Antibody variants against a GIY-YIG nuclease family protein

The target, a GIY-YIG nuclease family protein: MKGSYILIAEIDKPKRIKIGKLGEIYFKKGYYAYVGSALNSLEKRIGRHIRKEKKIRWHIDYLLQHASIKKIFYKEGDEREECMIASKFDLNYIPKFGSSDCNCKSHLFYSKNMVSIEKIIKKIGMKEWVKN

The starting antibody Fv, numbered sequentially along each chain: VH: EVQLVESGAEVKKPGSSVKVSCKASGDSFSSAAVSWVRQAPGQGLEWMGGIFPIFNEINYAQKFQGRVTITADESTSTAYMELSSLRSEDTAVYYCARTPDIADFKFVFYGPFYVWGQGTTVTVSS VL: QSALTQPASVSGSLGQSVTISCTGSSSNIGKFDDVSWYQQHPGKAPNLMIYDDIRPSGVSNRFSGSKSGNTASLTISGLQAEDEADYYCSSKATADTWVFGGGTKLTVL

The predicted pose of the binder on its target:
Amino acid sequence: MKGSYILIAEIDKPKRIKIGKLGEIYFKKGYYAYVGSALNSLEKRIGRHIRKEKKIRWHIDYLLQHASIKKIFYKEGDEREECMIASKFDLNYIPKFGSSDCNCKSHLFYSKNMVSIEKIIKKIGMKEWVKN
Amino acid sequence: EVQLVESGAEVKKPGSSVKVSCKASGDSFSSAAVSWVRQAPGQGLEWMGGIFPIFNEINYAQKFQGRVTITADESTSTAYMELSSLRSEDTAVYYCARTPDIADFKFVFYGPFYVWGQGTTVTVSS
Amino acid sequence: QSALTQPASVSGSLGQSVTISCTGSSSNIGKFDDVSWYQQHPGKAPNLMIYDDIRPSGVSNRFSGSKSGNTASLTISGLQAEDEADYYCSSKATADTWVFGGGTKLTVL
């Protein structure tokens, strides 16, 4: 299926991580919401993010070498909605993360509290991704 | 070690403009944000806006939107704040303040005002 | 009026502990979790004392920060004469903007 998704990843201890051309970035302990889209297959894209062994290509790939995915949400759709979804996050963010091909300030948002992220996701109306 | 040195005190007439400079030394200028904070006599601290050069981000407090212009010159490691249409209530000490470097283990999210300049007194009087 | 409310003054005796509160809302302190505390002596620039619950290098371990809901607190233990100053909290007002509390004058008796 096609659509948009959010990964909630946890950094369990503060870390400095090189994020491609963004350089070294300090990541606080807590939860990070990454907004993305998969216009070919949500299943394949989400499966790729879950795998540890993969060729590093995107900013999120660098982060996921150091963070664990806690929850995943999705919304079916034929259109690119990731920038509109990202605009709903009035939270701390990593500037220019995952947004090189759009005018969003970021696609990666931070909170110490997962509930703050989940409240926004509920307002957007996204479904939790449960793999069977 | 990071240090911030501001330009000298200024006396201005109502309706004019002031431009305060803030020269940074000690590390990479572009990888930290510089904010401007003012304090009127006997009053509290007031955030005016800031610039984060590496991300090309400039943000202003709503109160100052349209009157304040914040810029940076990376070649001289200097930030500037210009306030226009001055009034007597703009009489204040104007501080620049800098976040830690984005790679610093403590401060990533335009986080707090870590190093402060000495303050620039601007007096607006007829 | 500031969006962050601090008591105008607090006092304590040498060796005691005091707590300064900073109350905001679910749109600032309750959302961003980035509260910082600044000490300002008369005629001097502010100094960062606490960011979140982190104490910068060179700040005495007598200073600590905490947060519950929409209220942040700065606690100073073992009060000393040099602790007499103004104290300001600060929080994000949006993801891109900041606000200060009105300030608290600490008097050491």
């Amino acid at each position: 299926m096609k659509g948009s998704y959010i990964l909630i990843a946890e950094i369990d201890k503060p870390k400095r991580i090189k994020i491609g051309k963004l350089g070294e970035i300090y990541f606080k302990k807590g939860y990070y919401a990454y907004v993305g889209s998969a216009l070919n297959s949500l299943e394949k894209r989400i499966g790729r993010h879950i795998r540890k062994e993969k060729k590093i290509r995107w900013h999120i790939d660098y982060l996921l070498q150091h963070a664990s995915i806690k929850k995943i949400f999705y919304k079916e759709g034929d259109e690119r909605e990731e920038c509109m979804i990202a605009s709903k996050f009035d939270l701390n963010y990593i500037p220019k993360f995952g947004s090189s091909d759009c005018n969003c300030k970021s696609h990666l948002f931070y909170s110490k509290n997962m509930v703050s992220i989940e409240k926004i996701i509920k307002k957007i109306g996204m479904k939790e991704w449960v793999k069977n | 070690e990071v240090q911030l040195v501001e330009s000298g005190a200024e006396v201005k007439k109502p309706g004019s403009s002031v431009k305060v400079s803030c020269k940074a030394s000690g590390d990479s200028f572009s990888s930290a944000a510089v904010s401007w904070v003012r304090q009127a006599p006997g009053q509290g601290l007031e955030w005016m806006g800031g610039i984060f050069p590496i991300f090309n981000e400039i943000n202003y407090a709503q109160k100052f939107q349209g009157r304040v212009t914040i810029t940076a010159d990376e070649s001289t490691s200097t930030a500037y704040m210009e306030l226009s249409s001055l009034r007597s209530e703009d009489t204040a000490v104007y501080y620049c303040a800098r976040t830690p470097d984005i790679a610093d283990f403590k401060f990533v999210f335009y986080g707090p005002f870590y190093v402060w300049g000495q303050g620039t007194t601007v007096t607006v009087s007829s | 009026q500031s969006a962050l409310t601090q008591p105008a003054s607090v006092s304590g005796s040498l060796g005691q502990s005091v707590t300064i509160s900073c109350t905001g809302s679910s749109s600032n302190i309750g959302k961003f979790d980035d509260v910082s505390w600044y000490q300002q002596h008369p005629g001097k620039a502010p100094n960062l004392m606490i960011y979140d619950d982190i104490r910068p290098s060179g700040v005495s371990n007598r200073f600590s920060g905490s947060k519950s809901g929409n209220t942040a607190s700065l606690t100073i233990s073992g009060l000393q004469a040099e602790d007499e100053a103004d104290y300001y909290c600060s929080s994000k007002a949006t993801a891109d903007t900041w606000v200060f509390g009105g300030g608290t004058k600490l008097t050491v008796l």

Every structure and binding outcome here comes from computational prediction, and nothing has been measured.

What does heavy-chain K106I do to target engagement, given that this CDR-H3 lysine only grazes target Y26? Engagement is predicted to stay about the same, so the starting design remains the parent sequence. The isoleucine rests against target Y26 and K28, while light-chain K31 loses contact with target L91. The gain and the loss may cancel.

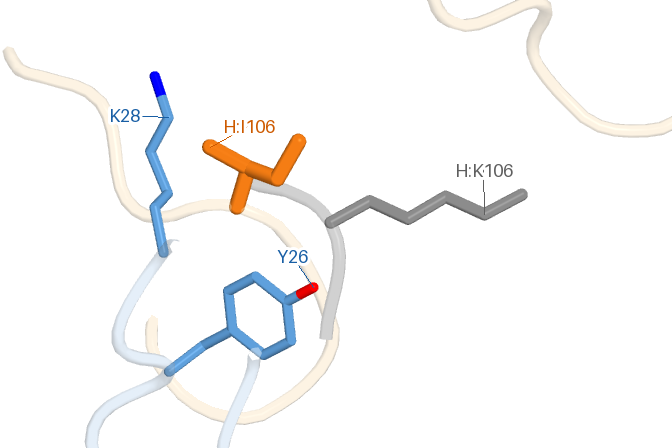
Heavy-chain K106I, with the old side chain in gray, the new one in orange, and target Y26 and K28 in blue. Throughout, dashed lines are the polar contacts of just the one model drawn; the description keeps to bonds found in a majority of the models.

How does light-chain D96P compare with the parent sequence? This CDR-L3 aspartate lies against target Y93, hydrogen-bonds to it, and forms a salt bridge with target K105. The variant is predicted to bind more tightly and becomes the parent sequence. Proline gives up both polar bonds but still touches Y93. Heavy-chain F52, E57 and I102 gain contacts with target P95, Y93 and I25, respectively, although light-chain K31 leaves target L91. The benefit may come from this wider resettling.

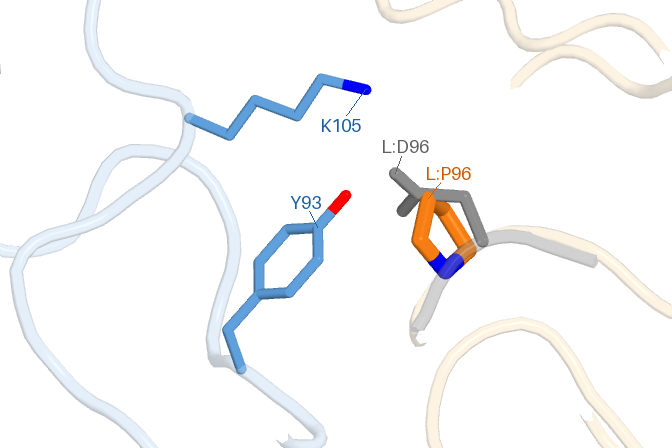
Light-chain D96P beside target Y93 and K105.

Is heavy-chain A103L, which enlarges a CDR-H3 alanine lying against target E24, harmful or helpful? Harmful, by the prediction, so alanine stays. Leucine still touches E24 and its backbone hydrogen-bonds to target R16, but heavy-chain F52 loses target P95. A bulky nonpolar group may sit poorly among these charged strand residues.

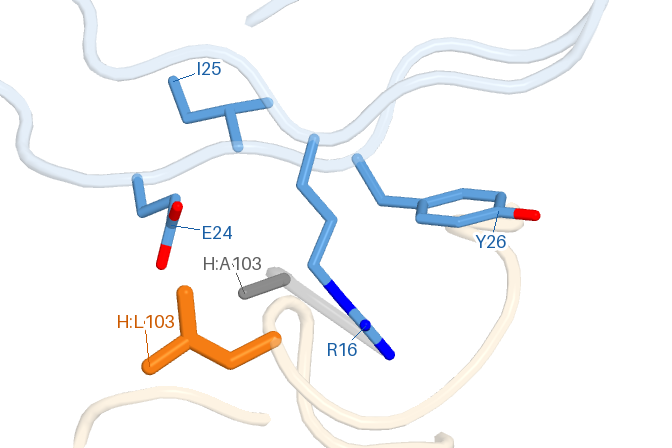
Heavy-chain A103L with target R16, E24, I25 and Y26.

What follows from light-chain K92Q, where a CDR-L3 lysine hydrogen-bonds to target N92? Weaker engagement is expected, and the lysine is kept. Glutamine also bonds to N92, but light-chain D34 stops doing so. The positive charge may help organize the polar groups around this target asparagine.

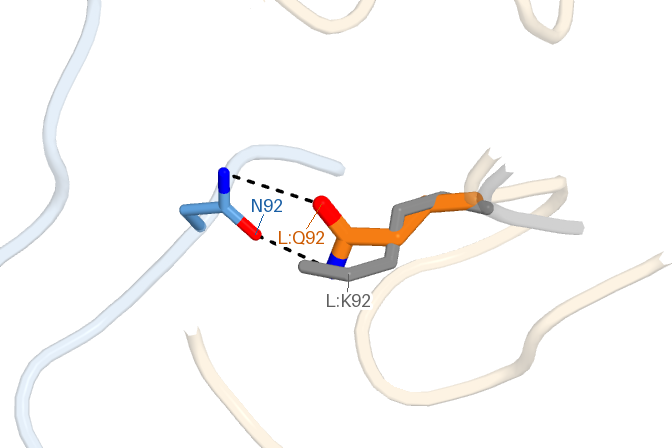
Light-chain K92Q next to target N92.

How does the heavy-chain S31R variant bind, when the original CDR-H1 serine has no consistent contact with the target? It is modelled as binding more tightly than the parent sequence, and the mutation is carried forward. Arginine hydrogen-bonds to the backbone of target L22 and E24, while heavy-chain F52 slips off target P95. The long side chain probably reaches carbonyl oxygens that serine cannot.

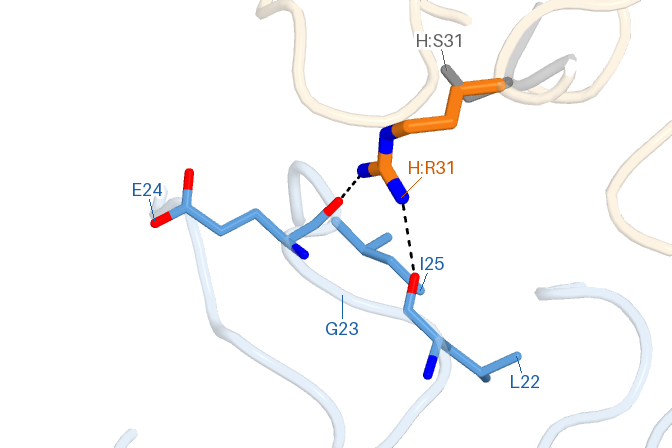
Heavy-chain S31R alongside target L22, G23, E24 and I25.

Does light-chain P96D, which returns aspartate in place of the proline touching target Y93, help or harm? It is predicted to harm binding, so proline stays. Aspartate recovers its hydrogen bond to Y93 and its salt bridge to target K105. However, heavy-chain E57 and Y110 both let go of Y93, with E57 turning to target K96. In this background, the restored bonds seem not to repay those losses.

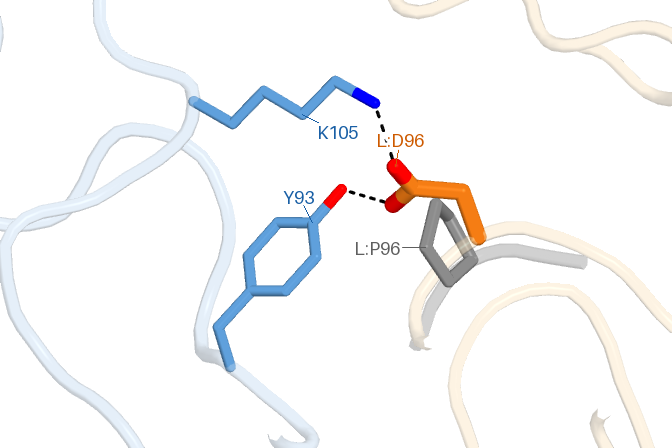
Light-chain P96D with target Y93 and K105.

What happens to engagement with heavy-chain F109Q, which removes a CDR-H3 ring nestled against target N92, Y93, I94 and Y110? Little change is predicted, and the parent sequence stands. Glutamine touches Y93 and hydrogen-bonds to its backbone. Heavy-chain Y110 loses target Y93 and P95, and light-chain D52 loses its salt bridge to target K28. The new hydrogen bond may make up for the lost contacts.

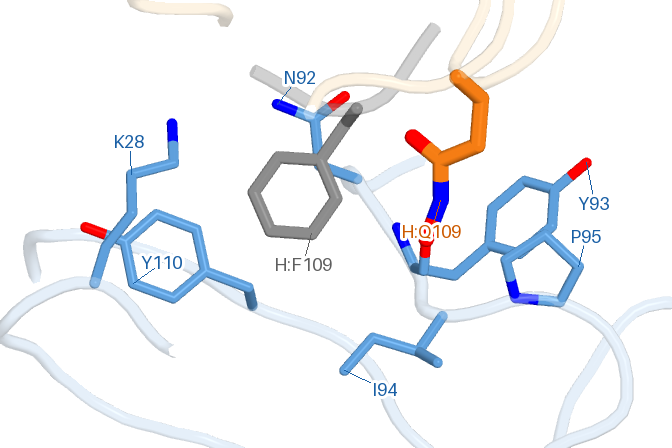
Heavy-chain F109Q among target K28, N92, Y93, I94, P95 and Y110.

How does heavy-chain F105W compare with the parent sequence, whose CDR-H3 phenylalanine leans on target Y26? Computed binding is about equal, and the mutation is not kept. Tryptophan meets the same tyrosine, and the salt bridge to target K112 passes from light-chain D52 to D33. The larger ring appears to find nothing more to hold.

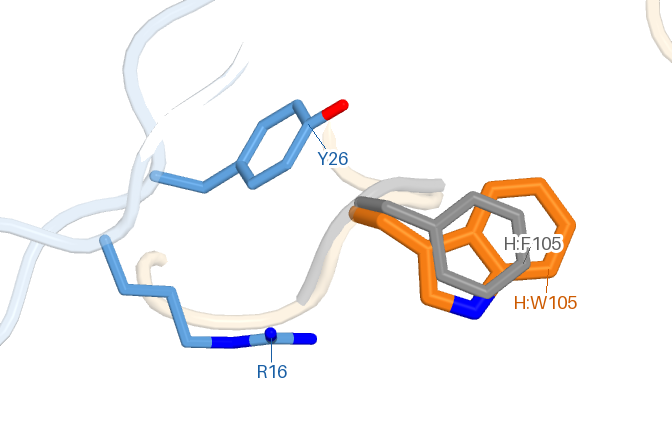
Heavy-chain F105W near target R16 and Y26.

Is it harmful or helpful to combine heavy-chain K106P and F109Q with light-chain P96D? In the parent sequence, K106 makes no lasting target contact, F109 lies against target N92, Y93, I94 and Y110, and P96 touches target Y93. The combination is predicted to help, and all three mutations enter the parent sequence.

Heavy-chain P106 sits against target Y26 and K28, while Q109 bonds to the backbone of target Y93 and touches target P95. Light-chain D96 regains its bonds to target Y93 and K105. Elsewhere in the heavy chain, F107 gains target K28 and N92, F105 leaves target Y26, and E57 trades target Y93 for a salt bridge with target K96. Separately, F109Q is neutral and P96D unfavorable, so the mutations seem to depend on their setting. Proline may reshape CDR-H3, but K106P is not tested alone and cannot take sole credit.

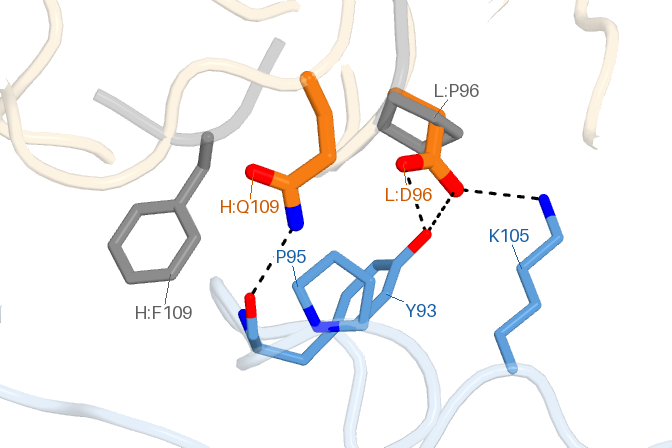
Heavy-chain F109Q and light-chain P96D with target Y93, P95 and K105, the old binder overlaid on the new pose.

What is the consequence of light-chain D34N, at a CDR-L1 aspartate that hydrogen-bonds to target N92? Predicted engagement hardly changes, so aspartate remains. Asparagine preserves the bond, suggesting that it needs no negative charge. Light-chain F32 loses its packing against N92 and light-chain D33 its salt bridge to target K28, without evident cost.

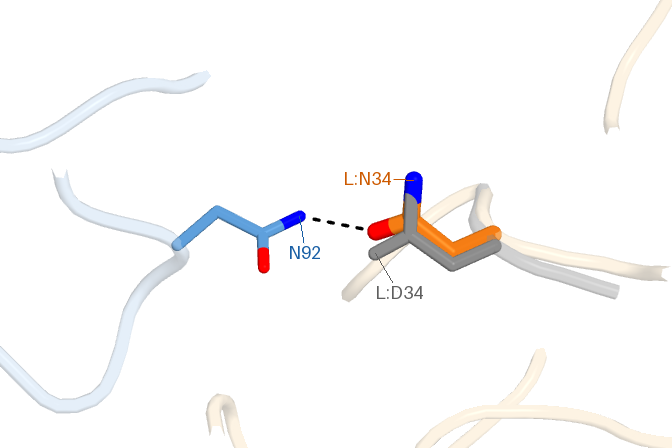
Light-chain D34N beside target N92.

How well does heavy-chain D104E bind, given that the CDR-H3 aspartate only brushes target R16 and Y26? It is expected to bind about as well as the parent sequence, which is retained. The longer glutamate reaches R16 and forms a salt bridge. The cost of ordering two flexible side chains and stripping away their water may offset the attraction.

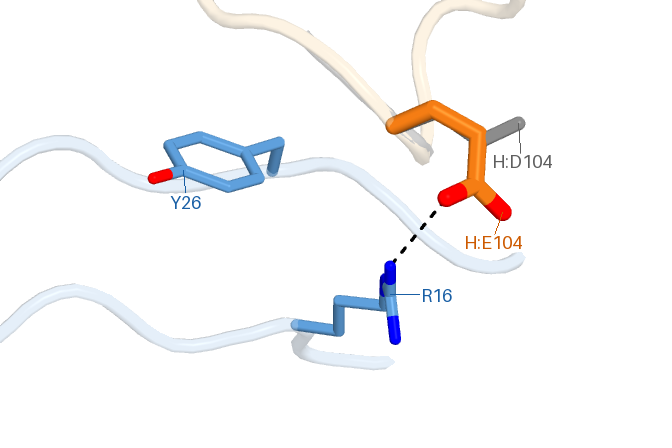
Heavy-chain D104E with target R16 and Y26.

Does heavy-chain F55W help or harm at a CDR-H2 ring that rests on target P95 and K96? Neither, according to the prediction, and phenylalanine stays. Tryptophan covers the same residues, and heavy-chain Q109 picks up packing against target Y93. The smaller ring probably covers this patch well enough already.

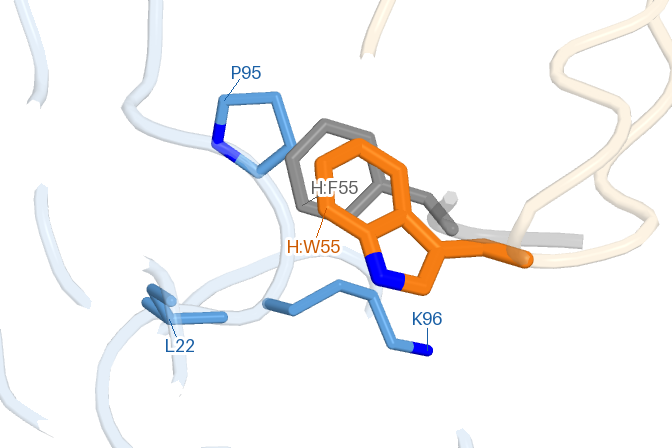
Heavy-chain F55W near target L22, P95 and K96.

What does heavy-chain F55Y do to engagement by adding a hydroxyl to that same ring over target P95 and K96? No real change is computed, and the parent sequence stands. Tyrosine keeps both contacts and gains no hydrogen bond to the target. The aromatic face shared by all three residues seems to be what this site uses.

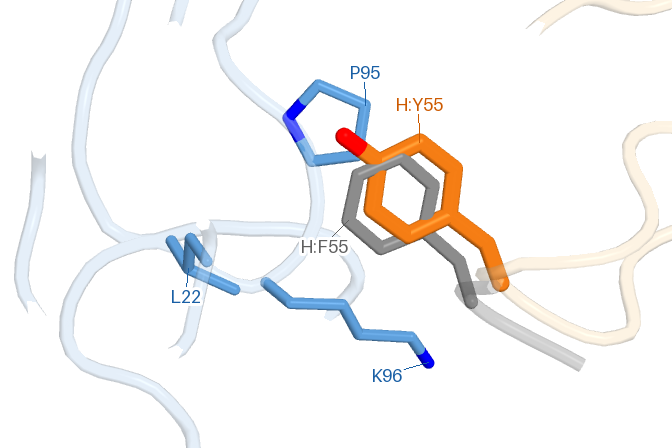
Heavy-chain F55Y near target L22, P95 and K96.

How does heavy-chain F107D compare with the parent sequence, where this CDR-H3 phenylalanine sits among target K28, N92, Y93 and Y110? It is predicted to bind far more weakly and is dropped. Aspartate forms a salt bridge with K28 and a hydrogen bond with N92, but no longer packs against either tyrosine, and light-chain D52 loses its own bridge to K28. Small packing gains elsewhere do not rescue it. A short, charged group is probably a poor substitute for a ring in this partly aromatic site.

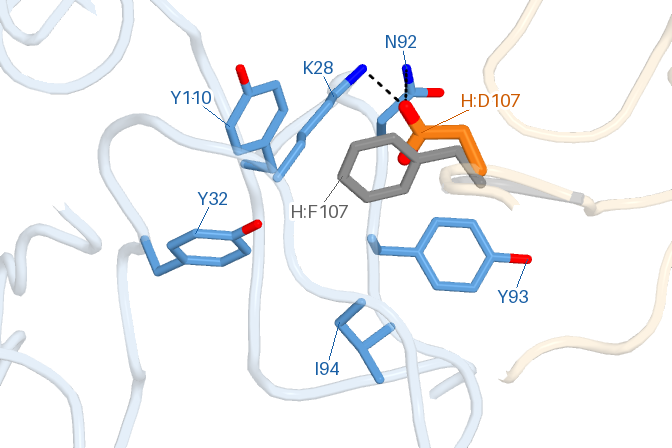
Heavy-chain F107D among target K28, Y32, N92, Y93, I94 and Y110.

Are light-chain F32L, D34E and D52A together harmful or helpful? In CDR-L1, F32 lies against target L91 and N92 and D34 hydrogen-bonds to N92, while D52 in CDR-L2 pairs with target K28. The set is predicted to be harmful, and none of it is kept. Leucine makes a backbone hydrogen bond to N92 but lacks the ring's packing. Glutamate holds N92 and bridges to K28, while alanine makes no lasting contact. Lost packing is a plausible cause, though the three effects cannot be separated.

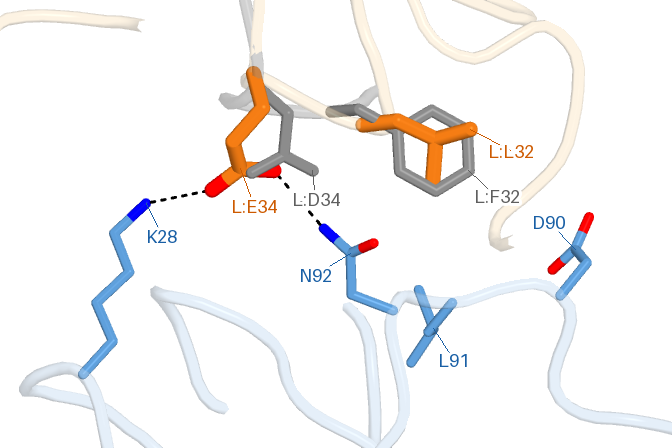
Light-chain F32L and D34E with target K28, D90, L91 and N92.

What happens with heavy-chain A103N, where the alanine touches target E24 and bonds through its backbone to target R16? Engagement is predicted to weaken, so alanine is retained. Asparagine keeps both interactions and heavy-chain Q109 adds packing against target Y93, so the contacts do not explain the decline. Since leucine also fares worse here, size may matter more than polarity.

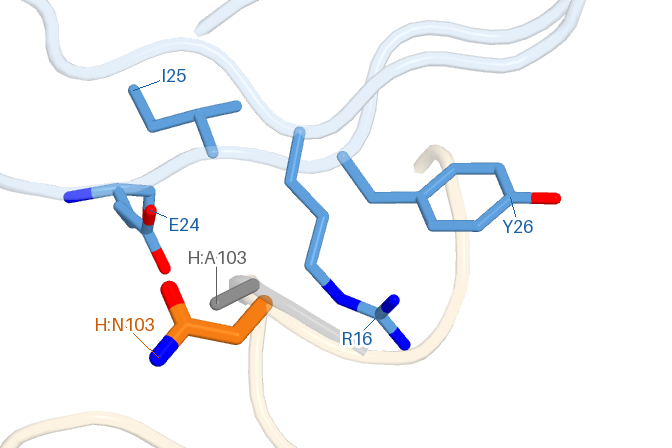
Heavy-chain A103N with target R16, E24, I25 and Y26.

How does heavy-chain Q109Y bind, replacing a glutamine that touches target P95 and hydrogen-bonds to the backbone of target Y93? Its modelled binding is weaker than that of the parent sequence, and glutamine stays. Tyrosine keeps those interactions and adds packing against Y93, while heavy-chain F107 gains target I94, so the contacts show no obvious defect. Phenylalanine matches glutamine in the earlier background, but with F107 now on much of that ring's former patch, a second ring may crowd the loop.

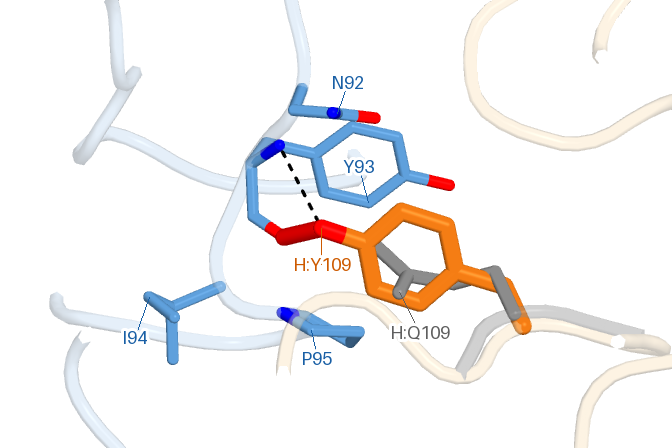
Heavy-chain Q109Y beside target N92, Y93, I94 and P95.

The best variant overall carries heavy-chain S31R, K106P and F109Q, with the light chain back at its starting sequence. It is predicted to bind far better than the starting design, and its interface is modelled with confidence.

Its sequence: VH: EVQLVESGAEVKKPGSSVKVSCKASGDSFSRAAVSWVRQAPGQGLEWMGGIFPIFNEINYAQKFQGRVTITADESTSTAYMELSSLRSEDTAVYYCARTPDIADFPFVQYGPFYVWGQGTTVTVSS VL: QSALTQPASVSGSLGQSVTISCTGSSSNIGKFDDVSWYQQHPGKAPNLMIYDDIRPSGVSNRFSGSKSGNTASLTISGLQAEDEADYYCSSKATADTWVFGGGTKLTVL

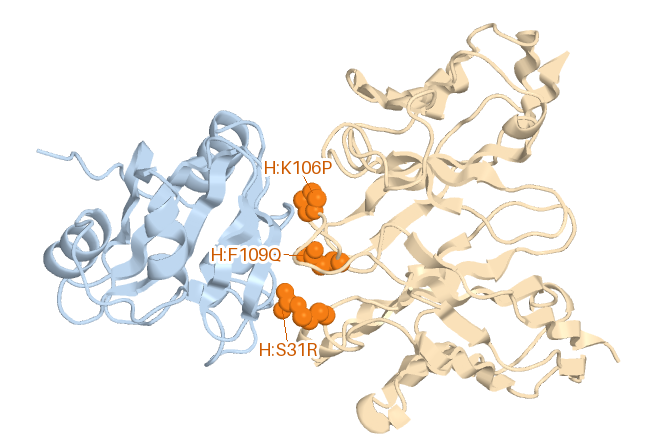
The whole final complex, with the target in pale blue, the binder in pale orange, and side chains that differ from the start as orange spheres.

What does this target want from a binder? The predictions favor a grip on the target loop from D90 to K96, together with target K28 and the strand from L22 to Y26. In the heavy chain, they favor an aromatic ring at 107, a long hydrogen-bond donor such as arginine at 31, and a small residue at 103. Proline at 106 and glutamine at 109 are favored as a set with light-chain D96; without that heavy-chain pair, proline does better at light-chain 96. Heavy-chain 55 accepts phenylalanine, tyrosine or tryptophan. In the light chain, the predictions favor lysine at 92 and either aspartate or asparagine at 34, both positions bonding to target N92.

The predictions argue against aspartate at heavy-chain 107, larger side chains at heavy-chain 103, tyrosine at heavy-chain 109 in the final loop, and the combined replacement of light-chain F32, D34 and D52. An added salt bridge or a bigger ring does not by itself improve predicted binding, and the largest loss comes from trading aromatic packing for polar bonds.